Antibody mutations against a RidA family protein

The target is a RidA family protein from Cyanophyceae.

Target sequence: MSQIERLNPTCLFNSIPFGFSQIVKAPAKARLVFIAGQLGEKSNGEPANDFETQVQWSFENLRLALQQANSSPQSVLKITILVVNLNQERLSYISASRREFFGEHKPASTIIPVPRVAGDGMEFEIDAIAIES

Starting antibody Fv, numbered sequentially along each chain: VH: QVQLVQSGAEVKKPGSSVKVSCKASGGSFSLSPTHWVRQAPGQGLEYLGYIHLLLDKTNYNEKFKGRVTITADKSTSTAYMELSSLRSEDTAVYYCARYNPSPSSPPFFYWGQGTMVTVSS VL: DVVMTQSPLSLPVTLGQPASISCRSSQSLINSIGVNMLYWFQQRPGQSPRRLIYKASDRASGVPDRFSGSGSGTDFTLKISRVEAEDVGVYYCMQRVQSRLTFGQGTKLEIK

Structure prediction before any mutation:
Amino acid sequence: MSQIERLNPTCLFNSIPFGFSQIVKAPAKARLVFIAGQLGEKSNGEPANDFETQVQWSFENLRLALQQANSSPQSVLKITILVVNLNQERLSYISASRREFFGEHKPASTIIPVPRVAGDGMEFEIDAIAIES
Amino acid sequence: QVQLVQSGAEVKKPGSSVKVSCKASGGSFSLSPTHWVRQAPGQGLEYLGYIHLLLDKTNYNEKFKGRVTITADKSTSTAYMELSSLRSEDTAVYYCARYNPSPSSPPFFYWGQGTMVTVSS
Amino acid sequence: DVVMTQSPLSLPVTLGQPASISCRSSQSLINSIGVNMLYWFQQRPGQSPRRLIYKASDRASGVPDRFSGSGSGTDFTLKISRVEAEDVGVYYCMQRVQSRLTFGQGTKLEIK
Repeated sequence: MSQIERLNPTCLFNSIPFGFSQIVKAPAKARLVFIAGQLGEKSNGEPANDFETQVQWSFENLRLALQQANSSPQSVLKITILVVNLNQERLSYISASRREFFGEHKPASTIIPVPRVAGDGMEFEIDAIAIES
Repeated sequence: QVQLVQSGAEVKKPGSSVKVSCKASGGSFSLSPTHWVRQAPGQGLEYLGYIHLLLDKTNYNEKFKGRVTITADKSTSTAYMELSSLRSEDTAVYYCARYNPSPSSPPFFYWGQGTMVTVSS
Repeated sequence: DVVMTQSPLSLPVTLGQPASISCRSSQSLINSIGVNMLYWFQQRPGQSPRRLIYKASDRASGVPDRFSGSGSGTDFTLKISRVEAEDVGVYYCMQRVQSRLTFGQGTKLEIK
């Protein structure tokens, strides 16, 4: 598991302060884990009451999903983030939350503004591709 | 349970400064703002400002222009409010307050226990 | 700034009678998710504010069911169905639709 390689060459934008790596290479024989999009909701589908809380609940749901898959945040290779009404304030909050969640084990990442995500009252969704730990 | 524990009461002379601390527990300290609010004896709530540590953003009530400074220390989960050039009308209870973004319970807005600052000669 | 206006500012009530407090905002408190970001707090003498209502209508844990909140957008009401001696204090509404918080002036509830 310490064989995941994270590459941030100086010829590319310095993504580390924003909480993601430019390149992530999986080990040759790693078992892949695909985590469905996680929303800012309780297990009964109740949404969090504001955007920042939905972001936090989505990351905690991602942590729970990884744990159930015998994986962890440090084993995540790539994430995709879907966000409603993306602006600079929301981008800053997302980038900081991503940095806090992954710490030194920064995945590759794409943030995509969307008209809505798959749930009423939801404004944030995150999926992940990881490896088994 | 989120808790906000503030530093103890202070008696200060006019013209001096006071720095009140607010230690947070049970939540993601850097991921939501810490607000400061005061209440003079017999008066309503008066907003001082906030710090959003993660966004490196502060906002202050213009009434306190240049006299209030709000800071935070992520490693200790502690926010600070410093009010300088103290006047007798700054005598008040000073509160910190935070929104709890915890995923394990309904979101709550929490208040510290308050810090009495008395400005007198 | 979102201006919050409470009425009445002073509310003497006989024990067991209902009480009603109004809060109006200068703009809608409905956020982008469709939630009313309106809070009610109770402050007993010598104490910090205590959570009563969030989302305009949801009681915080441990708050008796005689407290209820209603309203949406710009007009909100806190009701106490039967006032008890322990309800004495000052009641504040607060908005969190913007990061800079603003409060109503407070309503002092007293037993007459």

All structures and binding outcomes here come from computation, not from measurement.

1. What does heavy-chain L55D do together with light-chain N31Y? Leu55 rests against target Tyr93, and Asn31 hydrogen-bonds to the backbone of target Asn49.

Result: The variant is a far poorer predicted binder, so the starting design remains the parent sequence. No reliable binding pose emerges. Aspartate may suit an aromatic neighbour poorly, and tyrosine may be too large for the asparagine's site, but the effects cannot be separated.

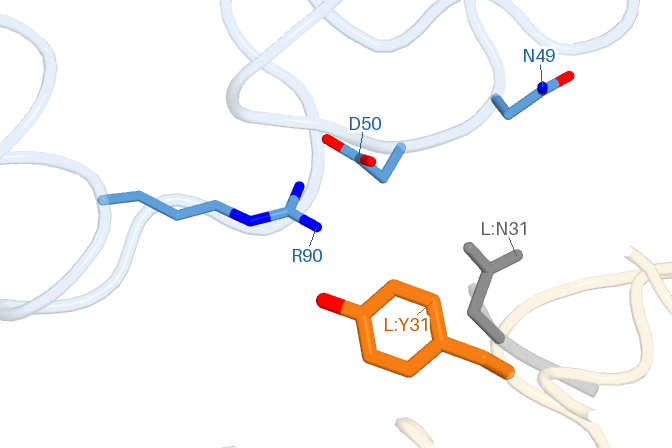
Light-chain N31Y is laid onto the parent's pose near target Asn49, Asp50 and Arg90, with the old side chain gray, the new one orange and target residues blue. The close-ups each come from a single predicted structure, whose polar contacts are dashed; only those that persist from model to model count as bonds in the text.

2. How does light-chain I33F fare alone? Ile33, in CDR-L1, nestles among target Asp50, Gln54, Gly121 and Glu123.

Result: It ranks far lower than the parent sequence. The antibody can no longer be placed with confidence, which suggests that a rigid phenyl ring does not fit where the branched isoleucine sits.

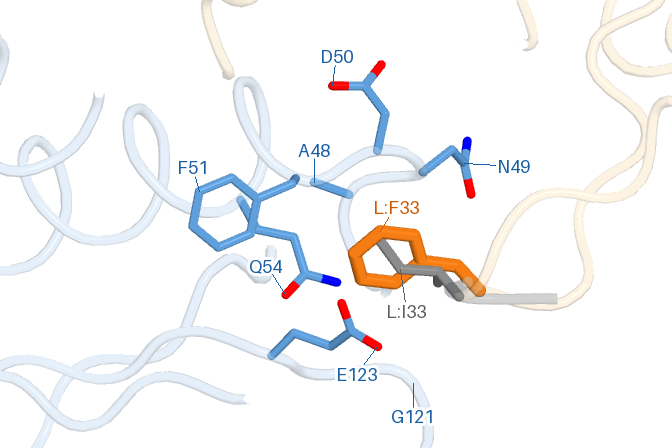
Light-chain I33F is shown with target Ala48, Asn49, Asp50, Phe51, Gln54, Gly121 and Glu123.

3. What follows from heavy-chain P101I/S102N in CDR-H3? Pro101 only grazes target Thr53, Gln56 and Trp57, while Ser102 brushes that same tryptophan.

Result: The pair is expected to help and enters the parent sequence. Ile101 lies against target Thr53 and Gln56, with a backbone hydrogen bond to Trp57, while Asn102 stays peripheral. Fuller packing on this target helix is a plausible reason, though neither mutation is tested alone.

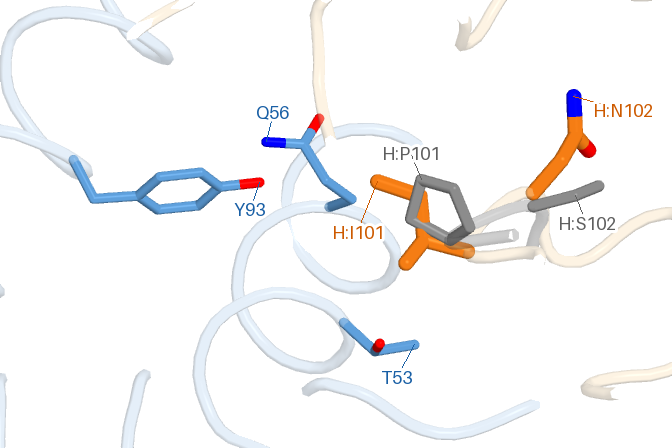
Heavy-chain P101I/S102N appears beside target Thr53, Gln56 and Tyr93.

4. What is the effect of heavy-chain P107Q? Pro107, also in CDR-H3, makes only glancing contact with target Glu46 and Asn49.

Result: This variant comes out ahead in the prediction and becomes the parent sequence. Gln107 hydrogen-bonds to target Glu46 and Asn49 and to the backbone of Pro47 and Asn49, and it packs against Asn49 and Trp57. Heavy-chain Pro103 also gains a backbone hydrogen bond to target Lys42. Glutamine's amide both donates and accepts hydrogen bonds, which probably suits this polar target loop.

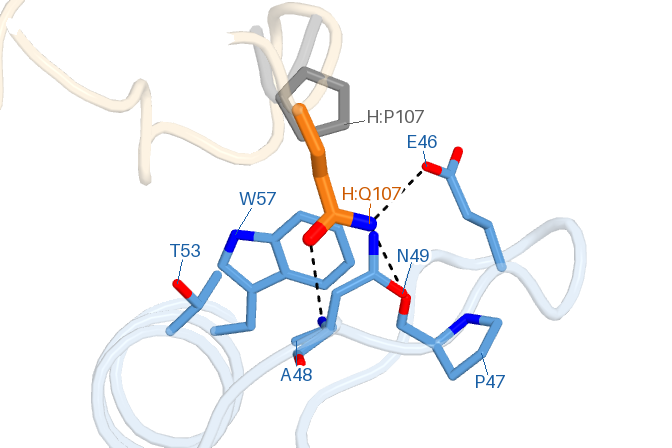
Heavy-chain P107Q is drawn with target Glu46, Pro47, Ala48, Asn49, Thr53 and Trp57.

5. Does light-chain V35L/M37H alter the ranking? In CDR-L1, Val35 leans on target Asn49, and Met37 scarcely reaches target Asn49 and Asp50.

Result: It ranks about level, and the parent sequence stays. Both new residues contact target Asn49, and His37 hydrogen-bonds to its backbone. Losses elsewhere may offset this, as heavy-chain His52 gives up its hydrogen bond to target Glu52 and light-chain Ile33 no longer packs against target Gln54.

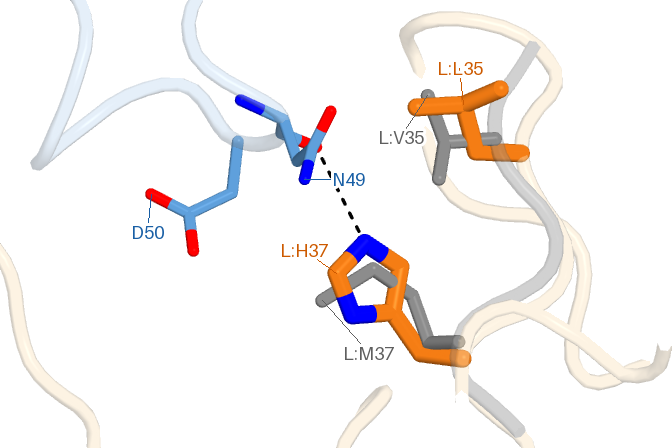
Light-chain V35L/M37H is shown near target Asn49 and Asp50.

6. What happens with heavy-chain H52F/L55W in CDR-H2? His52 hydrogen-bonds to target Glu52, and both His52 and Leu55 sit against target Tyr93.

Result: The pair underperforms in silico by a wide margin. Phe52 finds no stable contact, Trp55 lies against target Glu89 instead of Tyr93, and light-chain Ile33 loses its packing on target Gln54. Phenylalanine cannot replace histidine's hydrogen bond, and that loss, along with the lost Tyr93 packing, probably contributes.

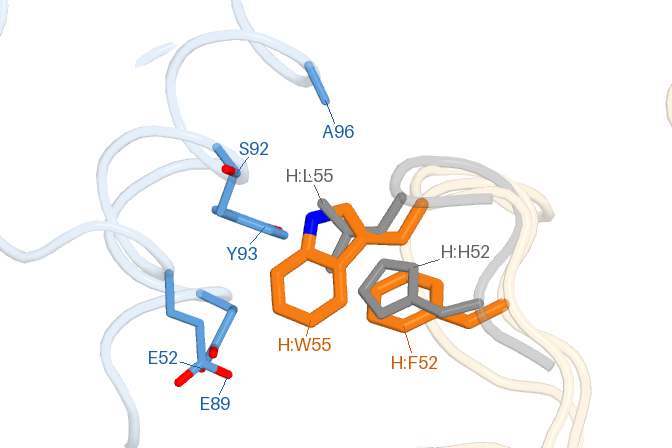
Heavy-chain H52F/L55W appears with target Glu52, Glu89, Ser92, Tyr93 and Ala96.

7. How does heavy-chain L54M/Q107P compare? Leu54, in CDR-H2, covers target Tyr93, Ala96, Ser97 and Glu100, while Gln107 hydrogen-bonds along the target loop from Glu46 to Asn49.

Result: The combination is expected to hurt and is dropped. Met54 keeps only target Ala96 and Glu100, Pro107 just brushes target Asn49, and heavy-chain Pro103 loses its bond to target Lys42. A new salt bridge from heavy-chain Lys57 to target Glu89 apparently fails to compensate. Undoing round 4 likely explains at least part of the decline.

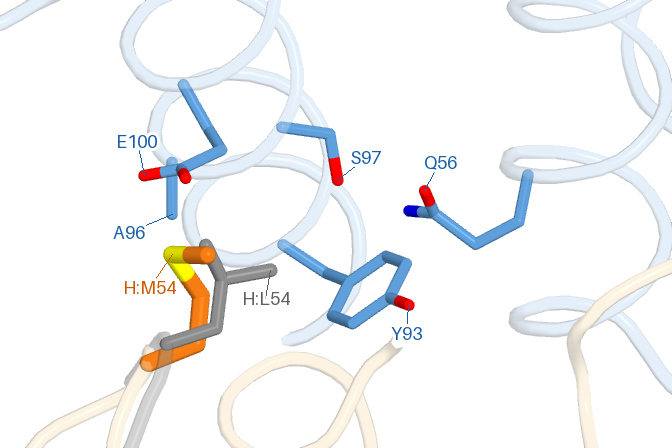
Heavy-chain L54M is shown with target Gln56, Tyr93, Ala96, Ser97 and Glu100.

8. What comes of heavy-chain N102W with light-chain I33H? Asn102 lightly touches target Trp57, and Ile33 fits among target Asp50, Gln54, Gly121 and Glu123.

Result: This is a poorer predicted binder than the parent sequence. Trp102 reaches target Glu60, while His33 hydrogen-bonds to target Gln54 and Glu123 and trades contact with Gly121 for Phe51. The contacts alone do not explain the outcome, though burying a polar ring may cost more than its bonds return.

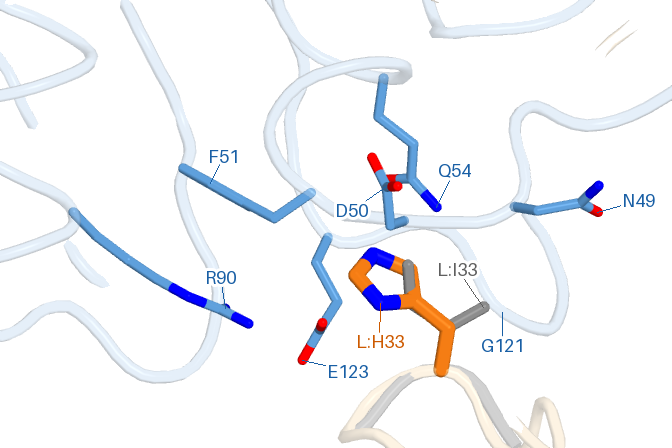
Light-chain I33H is drawn among target Asn49, Asp50, Phe51, Gln54, Arg90, Gly121 and Glu123.

9. Where does heavy-chain I101P/Q107P rank? Ile101 packs against target Thr53 and Gln56, and Gln107 engages target Glu46, Pro47, Asn49 and Trp57.

Result: It comes out far behind the parent sequence in the prediction. Pro101 retains target Thr53 and the backbone bond to Trp57 but loses Gln56, and Pro107 hardly meets target Asn49. The drop exceeds that of round 7, which also carries Q107P, hinting that position 101 matters too.

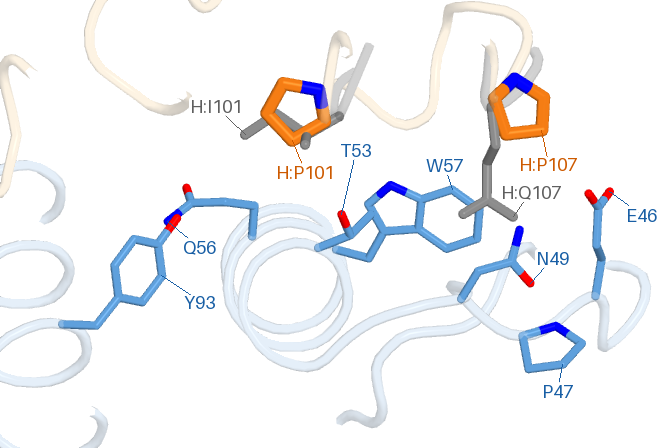
Heavy-chain I101P/Q107P appears with target Glu46, Pro47, Asn49, Thr53, Gln56, Trp57 and Tyr93.

10. What does heavy-chain L31F/I101V do? Leu31, in CDR-H1, touches target Gln56 and makes a backbone hydrogen bond to target Tyr93. Ile101 rests on target Thr53 and Gln56.

Result: Predicted binding is essentially unchanged, and the parent sequence is kept. Phe31 preserves the leucine's contacts and adds target Glu100, while Val101 reproduces those of isoleucine. A smaller branched side chain seems adequate at 101, unless the two mutations offset each other.

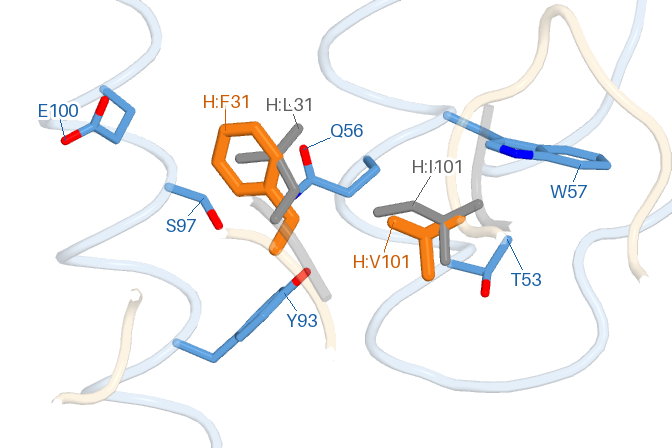
Heavy-chain L31F/I101V is shown with target Thr53, Gln56, Trp57, Tyr93, Ser97 and Glu100.

11. How does heavy-chain Y99I fare with light-chain S32H? Tyr99, in CDR-H3, skims target Asn49, Asp50 and Thr53, and Ser32, in CDR-L1, hydrogen-bonds to target Arg90 and Glu123.

Result: Together they are expected to hurt greatly. Ile99 has no lasting target contact, His32 only grazes target Asn85, Arg90 and Glu123, and heavy-chain Gln107 loses its bond to target Glu46. Serine's small hydroxyl probably fits between the charged residues more easily than a ring, although Y99I may share the blame.

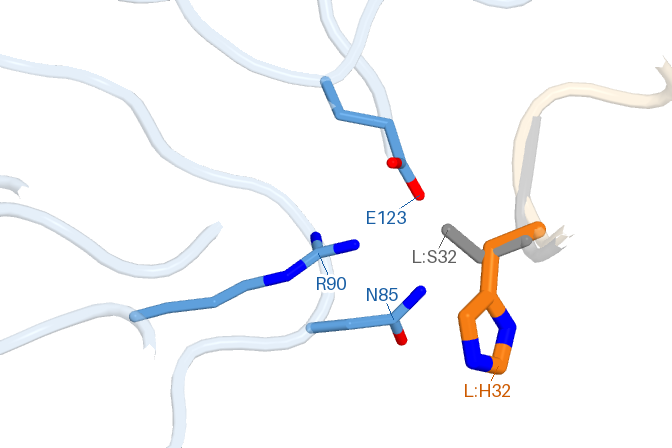
Light-chain S32H is drawn beside target Asn85, Arg90 and Glu123.

12. What is the effect of heavy-chain L54F/Q107K? Leu54 lies across target Tyr93, Ala96, Ser97 and Glu100, and Gln107 bonds to target Glu46, Pro47 and Asn49.

Result: The variant ranks much lower than the parent sequence. Lys107 forms a salt bridge with target Glu46 and keeps Pro47 and Trp57, but loses Asn49. Phe54 loses target Tyr93, and heavy-chain Pro103 its bond to target Lys42. Lysine's side chain cannot accept hydrogen bonds, so it may be a poor substitute for the amide despite its charge.

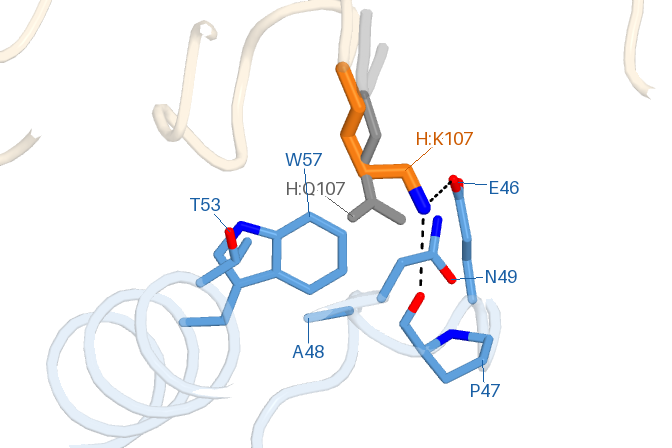
Heavy-chain Q107K appears with target Glu46, Pro47, Ala48, Asn49, Thr53 and Trp57.

13. What happens with heavy-chain N102S/F108E in CDR-H3? Asn102 makes only marginal contact with target Trp57, and Phe108 has no consistent partner on the target.

Result: The pair outperforms the parent sequence in silico and is carried forward. Ser102 still only brushes target Trp57, and Glu108 makes no steady contact, so the contacts do not explain the gain. An effect on loop shape or overall charge is possible.

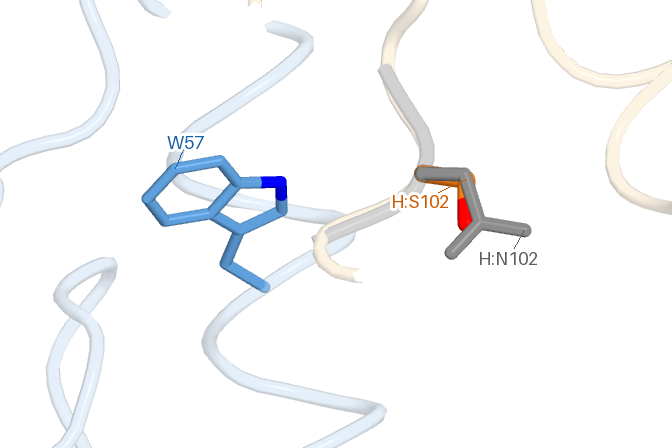
Heavy-chain N102S is shown next to target Trp57.

14. How does heavy-chain L54Y with light-chain I33S compare? Leu54 contacts target Tyr93, Ala96, Ser97 and Glu100, while Ile33 contacts target Asp50, Gln54, Gly121 and Glu123.

Result: The variant comes out behind in the prediction and is set aside. Tyr54 hydrogen-bonds to target Glu100 but loses Tyr93 and Ser97. Ser33 exchanges packing for hydrogen bonds to target Gln54, Glu123 and the Gly121 backbone, and heavy-chain Leu55 and Lys57 pick up target Glu89. The new polar contacts seem worth less than the aliphatic packing they replace.

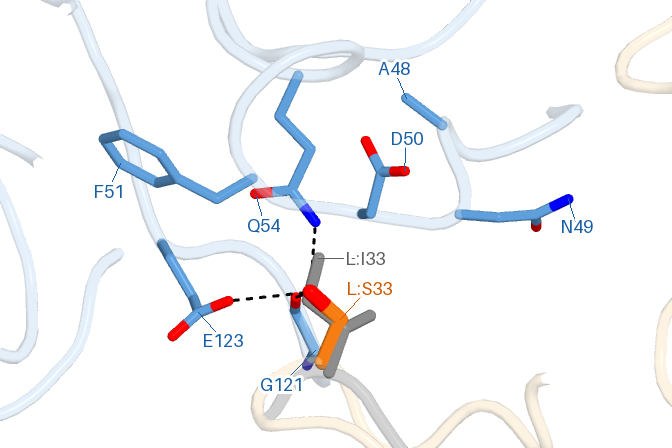
Light-chain I33S is drawn with target Ala48, Asn49, Asp50, Phe51, Gln54, Gly121 and Glu123.

15. What follows from heavy-chain L31Y/Y99H? Leu31 meets target Gln56 and Tyr93, and Tyr99 sits at the fringe of target Asn49, Asp50 and Thr53.

Result: The prediction is roughly a tie, so the parent sequence stands. Tyr31 keeps the leucine's contacts and adds target Glu100, while His99 lightly touches target Asp50 and Thr53. As in round 10, heavy-chain position 31 appears to have room for a ring.

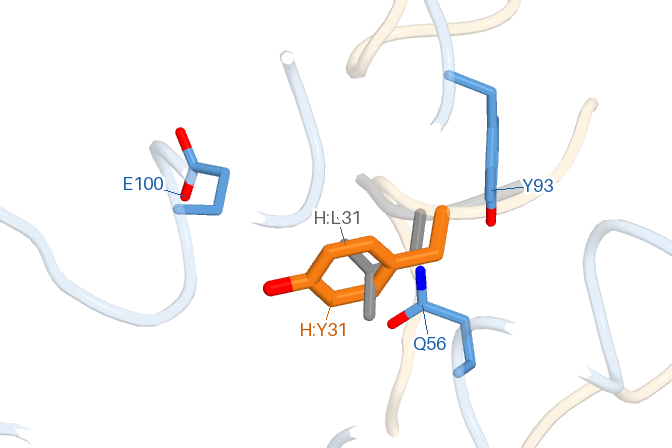
Heavy-chain L31Y appears beside target Gln56, Tyr93 and Glu100.

The best design overall comes from round 13. It differs from the start by heavy-chain P101I/P107Q/F108E and is a far better predicted binder, with a confidently modelled interface.

Final sequence: VH: QVQLVQSGAEVKKPGSSVKVSCKASGGSFSLSPTHWVRQAPGQGLEYLGYIHLLLDKTNYNEKFKGRVTITADKSTSTAYMELSSLRSEDTAVYYCARYNISPSSPQEFYWGQGTMVTVSS VL: DVVMTQSPLSLPVTLGQPASISCRSSQSLINSIGVNMLYWFQQRPGQSPRRLIYKASDRASGVPDRFSGSGSGTDFTLKISRVEAEDVGVYYCMQRVQSRLTFGQGTKLEIK

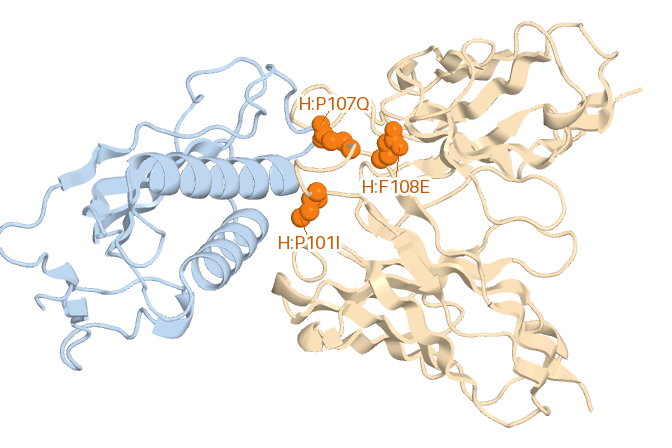
The whole final complex shows the target in pale blue, the antibody in pale orange and the side chains that differ from the start as orange spheres.

Against this target, the predictions most clearly favor glutamine at heavy-chain 107, bonding to the target loop from Glu46 to Asn49. Evidence from paired mutations supports isoleucine or valine at heavy-chain 101, against target Thr53 and Gln56. It also supports keeping heavy-chain His52 for target Glu52, and heavy-chain Leu54 and Leu55 for the helix bearing target Tyr93. Heavy-chain Ser102 and Glu108 are favored together for unclear reasons, and heavy-chain 31 tolerates aromatic rings.

On the light chain, the predictions favor small polar residues at 31 and 32, with asparagine bonding to the target Asn49 backbone and serine to target Arg90 and Glu123. At 33 they favor isoleucine, packed among target Asp50, Gln54, Gly121 and Glu123. The salt bridges from heavy-chain Lys74 to target Glu100 and from light-chain Arg96 to target Asp50 are present but untested.

Mostly on paired evidence, the predictions argue against rings at light-chain 31 to 33 or heavy-chain 54 and 55, proline at heavy-chain 101 or 107, and lysine at heavy-chain 107. They also discourage giving up snug aliphatic packing just to add hydrogen bonds.